# Changes to a nanobody modelled against an Hpt domain-containing protein

The target is an Hpt domain-containing protein from Hyphomicrobiales.

Target sequence: MAAFNIACEAPDSGPTPRPSGDRPIDLVHLAKQTGGDKNLEAEVLTIFAKQIRKAVHELPGLSGNAQVRLAHTIAGSAKGVGAFEVARTAEAIENKPGQARLLTAFTKAVVSVDSFIIGLNR

Starting nanobody, numbered sequentially along the chain: QVQLQESGGGLVQAGGSLRLSCVASGRIPSGAYMVWFRQAPGKERKFVAAINSWGSSYAESVKGRFTISRDNAKNTVHLQMNSLKPEDTAVYYCHSLDLQTGAKYWGKGTQVTVSS

In silico complex, binder last:
Amino acid sequence: MAAFNIACEAPDSGPTPRPSGDRPIDLVHLAKQTGGDKNLEAEVLTIFAKQIRKAVHELPGLSGNAQVRLAHTIAGSAKGVGAFEVARTAEAIENKPGQARLLTAFTKAVVSVDSFIIGLNR
Amino acid sequence: QVQLQESGGGLVQAGGSLRLSCVASGRIPSGAYMVWFRQAPGKERKFVAAINSWGSSYAESVKGRFTISRDNAKNTVHLQMNSLKPEDTAVYYCHSLDLQTGAKYWGKGTQVTVSS
């Protein structure tokens, strides 16, 4: 659990950015949800970052129904803020719990979103 | 339809404390955000603090002085305001935002006045 250090494992060591890949969060979607209030958007994302960091820590230690329930909750929250890759990888865990490869994919998606949120709040 | 009602506002000297409450008339899901905003005379509405089941966040100007908390059993959110300053003078509004459904609610506000 504590081995996951989201802030220290930046994804930017990989290949060139995908041209068709937008930001890890659809900010147009989030703006519609918040009524365009930029400060509210930033603070909603700050709280969401806390949620997904906790999920990365907790999911590997859960099994069966508990992992499915947390993954379901994260998918819903991620869709709400426009973090659709986090949502997709959480849904994969929901459908097939206990799969280490799916947890790794989720963690990578979370790191990308977390780095993005940190950059927005600067 | 959920209605939000703020209370606890008033007049206080600088350095004093107030505790605001916001009661919802119906159920607010725990994952929904409960938010405090404030609006000073002639100014734009500004974010103060937010909370949901996963955490809380604060505007920089109030960190360390204000604390948001939520009592789900009573459908209530609180804003404890300590070390109040004249620039904290505003109407404080409670807001509920459920990103999964898009449901949004606003209270009518409560006046906080901090005299120097």
């Amino acid at each position: 659990m504590a081995a996951f250090n989201i802030a220290c494992e930046a994804p930017d060591s990989g290949p060139t950015p995908r041209p068709s890949g937008d930001r890890p969060i659809d900010l147009v979607h989030l703006a519609k949800q918040t009524g365009g209030d930029k400060n509210l958007e930033a603070e909603v994302l700050t709280i969401f970052a806390k949620q997904i960091r906790k999920a990365v820590h907790e999911l590997p230690g859960l099994s069966g129904n508990a992992q499915v329930r947390l993954a379901h909750t994260i998918a819903g929250s991620a869709k709400g803020v426009g973090a659709f890759e986090v949502a997709r990888t959480a849904e994969a865990i929901e459908n097939k719990p206990g799969q280490a490869r799916l947890l790794t994919a989720f963690t990578k998606a979370v790191v990308s979103v977390d780095s993005f949120i940190i950059g927005l709040n600067r | 339809q959920v209605q939000l009602q703020e209370s606890g506002g008033g007049l206080v000297q600088a350095g004093g404390s107030l505790r605001l409450s916001c009661v919802a008339s119906g159920r607010i899901p725990s994952g929904a955000y409960m938010v405090w905003f404030r609006q000073a005379p002639g100014k734009e509405r500004k974010f103060v603090a937010a909370i949901n089941s996963w955490g809380s966040s604060y505007a920089e100007s109030v960190k360390g002085r204000f604390t948001i908390s939520r009592d789900n059993a009573k459908n209530t959110v609180h804003l404890q305001m300590n070390s109040l300053k004249p620039e904290d003078t505003a109407v404080y509004y409670c807001h509920s935002l459920d990103l999964q459904t898009g449901a949004k609610y606003w209270g009518k506000g409560t006046q906080v006045t901090v005299s120097s």

All structures and binding effects described here, however plausible, are computed rather than measured.

## G31T, Q100E and A103D

The mutant carrying G31T, Q100E and A103D is computed to be neutral relative to the starting nanobody, which remains the template. In CDR3, E100 rests against target G76 as Q100 does, while binder positions 31 and 103 make no stable contact before or after. Binder Y33 loses its hydrogen bond to the backbone of target V44 at no evident net cost.

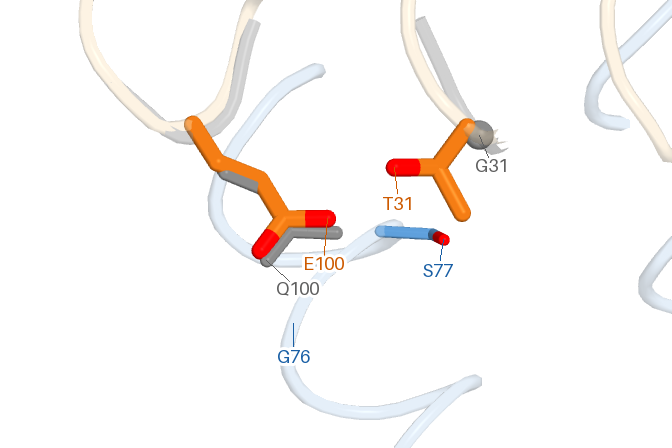
Q100E and G31T with target G76 and S77; in the close-ups, old side chains are gray, new ones orange and target residues blue. These views use one predicted model apiece and draw its polar contacts as dashes; the text goes by what most predictions agree on, which may be fewer bonds.

## V35W, S57N and L99Y

Combining V35W, S57N and L99Y is computed to be strongly unfavorable. In the template, V35 touches target L40, S57 hydrogen-bonds to target E43, and L99 lies against target Q33, G80 and V81. The larger side chains may crowd these sites, but the mutant cannot be placed reliably, so the cause is uncertain.

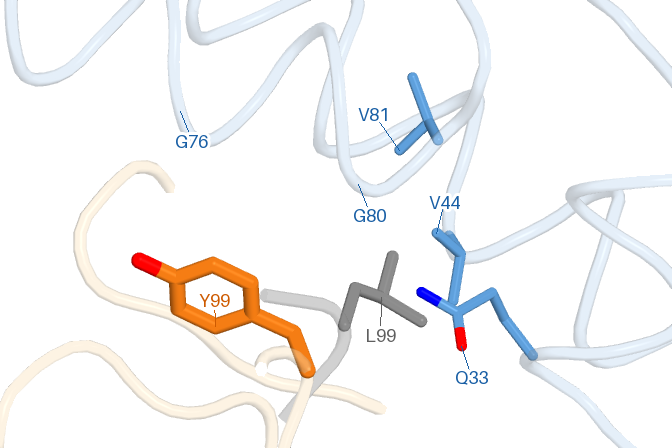
L99Y laid onto the earlier pose, with target Q33, V44, G76, G80 and V81.

## Y33F and L97V

Y33F with L97V is computed to make little difference, and the template is unchanged. In CDR1, F33 lacks the hydroxyl that bonds to the target backbone but still covers target V44 and I47, suggesting that the ring matters more. In CDR3, the shorter V97 only grazes target L40, against which L97 packs.

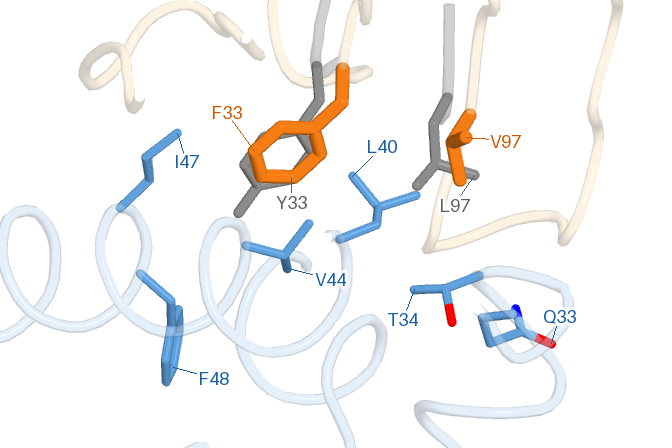
Y33F and L97V with target Q33, T34, L40, V44, I47 and F48.

## P29G, S56T and Q100S

Together, P29G, S56T and Q100S are computed to be unfavorable. Binder T56 preserves the backbone hydrogen bond from S56 to target K50, but S100 no longer reaches target G76. Binder position 29 has no lasting contact either way, although glycine could loosen CDR1. Either that flexibility or the lost contact might contribute.

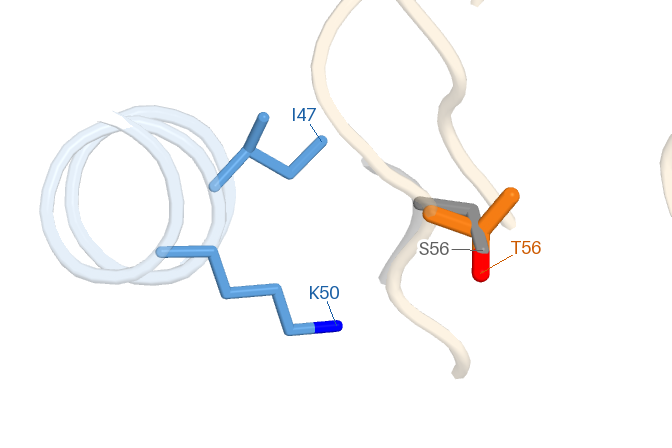
S56T with target I47 and K50.

## A50M, S56K and S57P

The CDR2 changes A50M, S56K and S57P are computed to be highly unfavorable. M50 packs more fully on target I47 than alanine does, and P57 also touches it. However, binder positions 56 and 57 lose their hydrogen bonds to target K50 and E43, and Y33 loses its bond to target V44. The added packing apparently does not compensate.

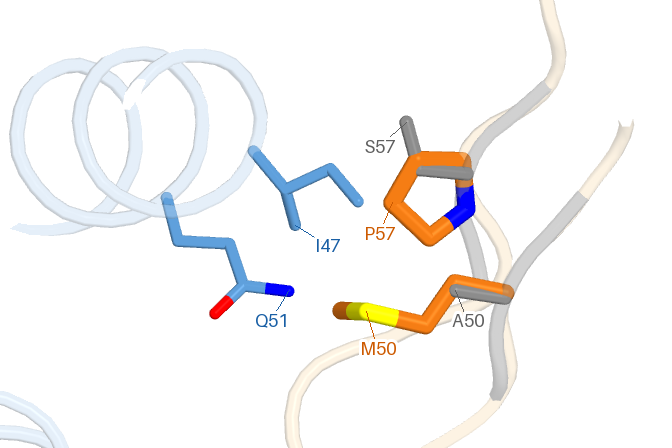
S57P and A50M with target I47 and Q51, the old binder laid onto the new pose.

## W54F, L97F and L99F

A mutant with W54F, L97F and L99F is computed to be markedly unfavorable. In CDR2, W54 spans target Q51, K54, L70 and T73, whereas the smaller F54 reaches only Q51 and T73. F97 leaves target L40. F99 adds contacts with target L30 and V44 but gives up the backbone hydrogen bond to target Q33, so a broader hydrophobic contact there is not enough to rescue this combination.

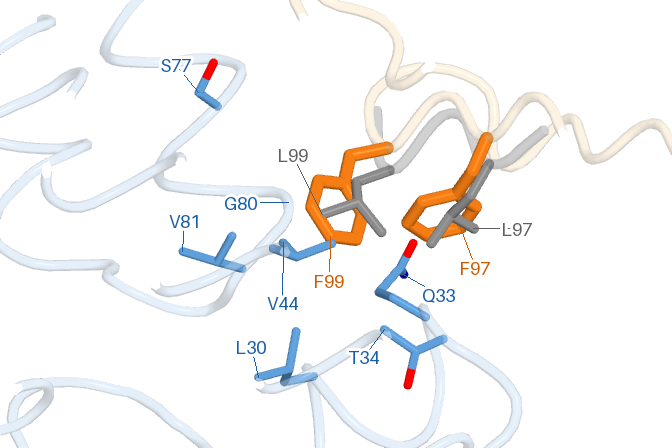
L99F and L97F with target L30, Q33, T34, V44, S77, G80 and V81.

## Q100E, T101S and A103D

The CDR3 changes Q100E, T101S and A103D are computed to be favorable, and this mutant becomes the template. E100 keeps the contact with target G76, and binder positions 101 and 103 still make no stable contact, leaving the gain unexplained. The first mutant shares both acidic changes yet is neutral, so either T101S helps or G31T offsets a benefit there.

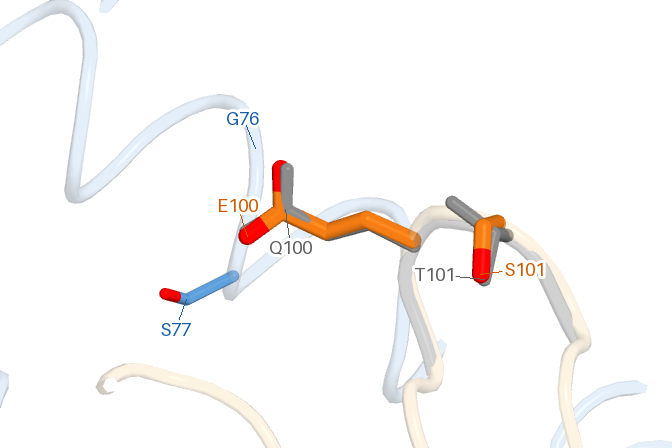
Q100E and T101S with target G76 and S77.

## S53A and S57G

Adding S53A and S57G in CDR2 is computed to be favorable, and both are carried into the template. Binder position 53 has no stable contact. G57 gives up serine's hydrogen bond to target E43 and most of its packing on E43 and I47. Binder S56 also releases target K50, and W54 releases target K54 and L70.

In exchange, framework F47 gains a backbone hydrogen bond to target loop residue D37 and packs against target N39. Removing the serine side chain may let the framework settle closer to that loop.

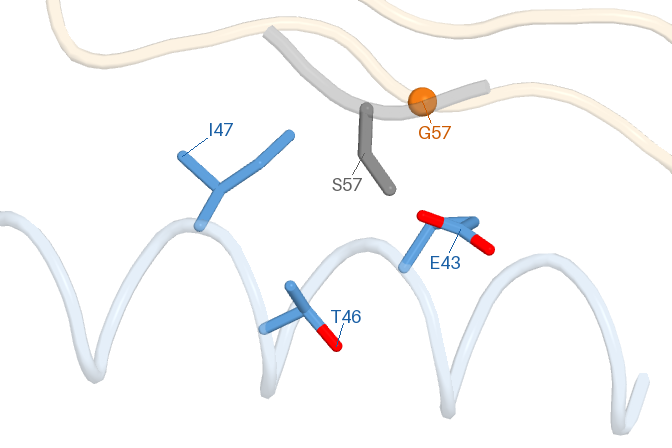
S57G with target E43, T46 and I47.

## G57S, L97F and D103A

G57S, L97F and D103A together are computed to be strongly unfavorable. S57 regains its bond to target E43, but binder F47 loses target D37 and N39, reversing the previous exchange. F97 packs on target L40 and V44 instead of T34, where L97 now sits. Binder position 103 remains without a stable contact.

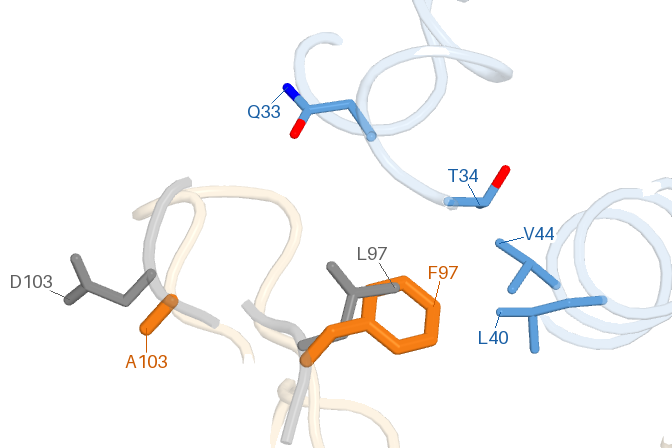
L97F and D103A with target Q33, T34, L40 and V44.

## A50I and L99E

The pair A50I and L99E is computed to be unfavorable. I50 adds packing on target L40, V44 and I47, but E99 loses leucine's backbone hydrogen bond to target Q33 and its packing on Q33 and G80. The binder shifts, bringing CDR1 to target S77 and pulling E100 off target G76. A carboxylate probably suits the largely nonpolar site around target G80 poorly.

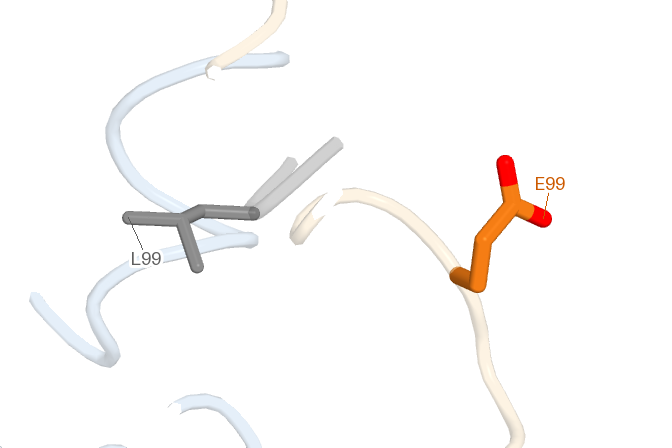
L99E, with the old binder laid onto the new pose and no target residue near enough to draw.

## Y33F, G57S and L97V

With Y33F, G57S and L97V, the mutant is computed to be very unfavorable. F33 still covers target V44 and I47, while V97 loses target T34. S57 again bonds to target E43, and binder F47 again loses its bond to target D37. Y33F and L97V are neutral on the starting nanobody, which points to G57S, although the template now differs.

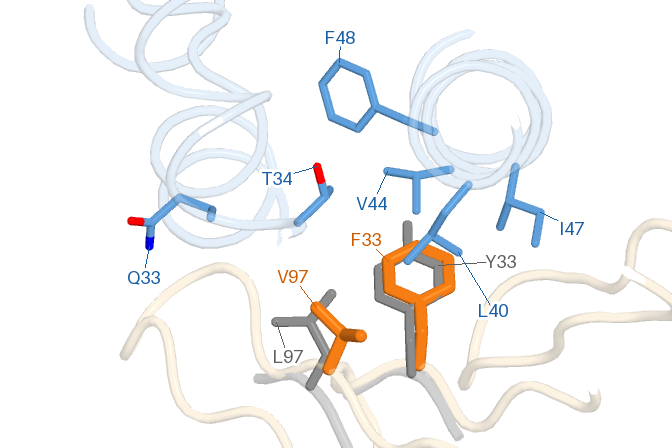
Y33F and L97V with target Q33, T34, L40, V44, I47 and F48.

## Y33F, W54F and G57S

The combination of Y33F, W54F and G57S is computed to be highly unfavorable. F33 retains target V44 and I47, and F54 retains target Q51 and T73. The clearest difference is once more that S57 bonds to target E43 while binder F47 releases target D37, though the smaller ring at binder position 54 may also contribute.

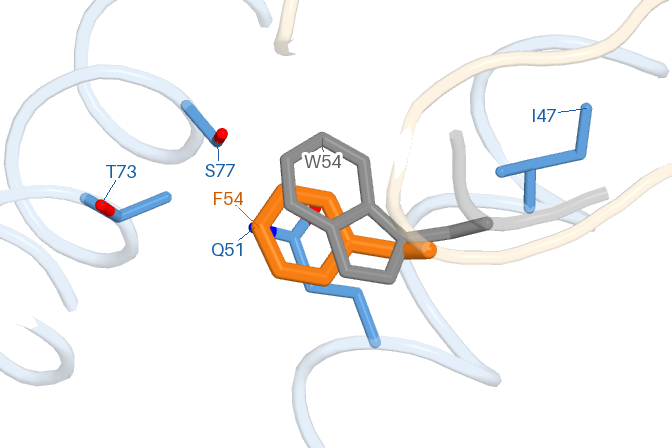
W54F with target I47, Q51, T73 and S77.

## W54F and L97F

Introducing W54F and L97F is computed to be strongly unfavorable. F54 keeps target Q51 but loses T73, F97 moves from target T34 to L40, and binder L99 loses its backbone hydrogen bond to target Q33. A rigid ring at binder position 97 may displace CDR3, but neither change is tested alone.

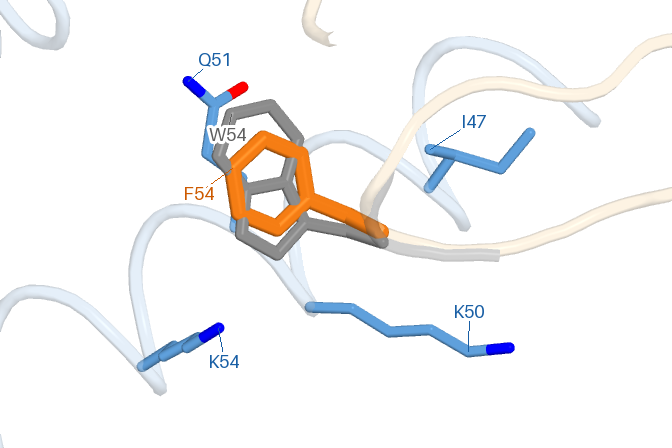
W54F with target I47, K50, Q51 and K54, the old binder laid onto the new pose.

## L97Q and E100N

L97Q with E100N is computed to be unfavorable. Q97 keeps leucine's contact with target T34 and adds a hydrogen bond to its backbone, while N100 still touches target G76. In the framework, however, F37 loses target L40 and F47 loses its bond to target D37. The new bond may not repay those losses or the cost of stripping water from an amide.

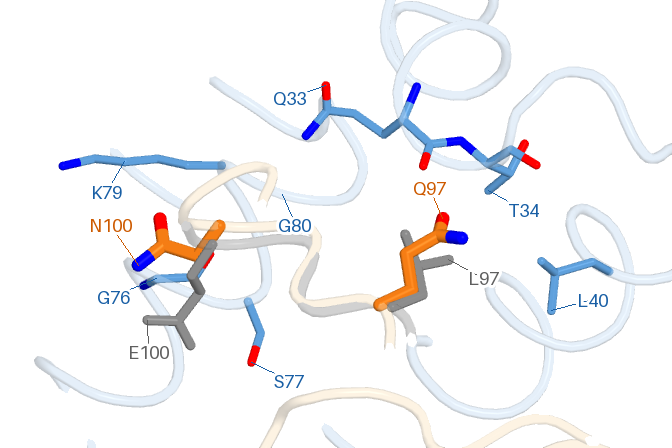
L97Q and E100N with target Q33, T34, L40, G76, S77, K79 and G80.

## V35F and G102S

The changes V35F and G102S are computed to be markedly unfavorable. F35 touches target L40 as valine does, and S102 bonds to target Q33, which glycine only brushes. Yet binder F37 and F47 both lose target D37, and F47 also loses target N39. The bulkier F35 may hold the framework away from the target loop.

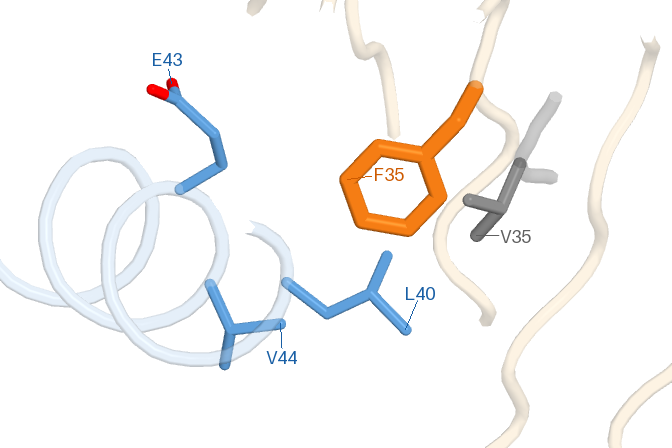
V35F with target L40, E43 and V44.

## N52Y and G55F

Placing N52Y and G55F in CDR2 is computed to be highly unfavorable. Both original residues only skim target I47, whereas both rings pack on it. Y52 also bonds to target S77, and F55 reaches target K50, Q51 and K54. The rings seem to displace existing contacts: binder W54 loses target Q51, E100 loses target G76, and F47 loses its bond to target D37.

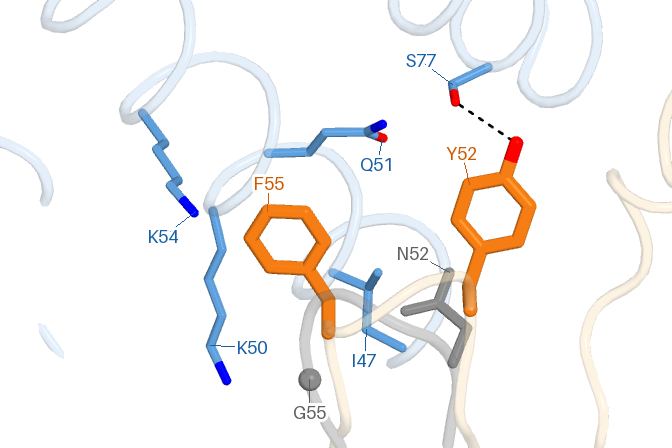
G55F and N52Y with target I47, K50, Q51, K54 and S77.

## S56W, L97M and L99R

The mutant bearing S56W, L97M and L99R is computed to be strongly unfavorable. W56, like serine, has little contact with the target, and M97 extends from target T34 to Q33 and V44. R99 abandons target Q33 and G80 and only grazes target K79, a like charge. As in the L99E mutant, the binder shifts and E100 leaves target G76, suggesting that binder position 99 tolerates neither charge.

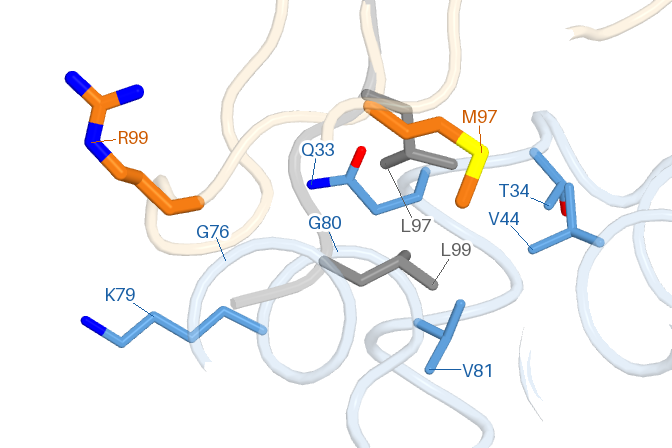
L97M and L99R with target Q33, T34, V44, G76, K79, G80 and V81, the old binder laid onto the new pose.

## The resulting design

The best design carries S53A, S57G, Q100E, T101S and A103D. It is computed to be far more favorable than the starting nanobody, with a confidently predicted interface.

Final sequence: QVQLQESGGGLVQAGGSLRLSCVASGRIPSGAYMVWFRQAPGKERKFVAAINAWGSGYAESVKGRFTISRDNAKNTVHLQMNSLKPEDTAVYYCHSLDLESGDKYWGKGTQVTVSS

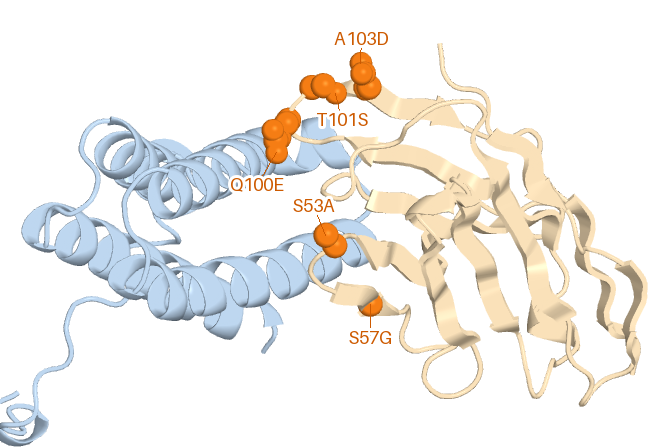
The final complex, with the target pale blue, the binder pale orange and side chains that differ from the start as orange spheres.

## What the target asks of a binder

The predictions favor hydrophobic cover for the target's helical L40, V44 and I47, supplied by a compact V35, framework F37 and F47, and an aromatic ring at binder position 33. They also favor glycine at binder position 57, which accompanies the backbone bond from F47 to target D37, and tryptophan at position 54 against target Q51 and T73.

In CDR3, the modelled preference is for L97 against target T34, L99 against target Q33 and G80 with its backbone bond to Q33 intact, and a side chain at position 100 long enough to reach target G76.

The predictions discourage restoring serine at binder position 57, placing a charge at 99, shrinking W54, and adding bulk at 35, 50, 52 or 55 or a ring at 97 or 99. These changes appear only in combinations, so their individual costs are inferred. New contacts repeatedly bring no predicted gain when they come at the expense of the hold on target D37 or Q33.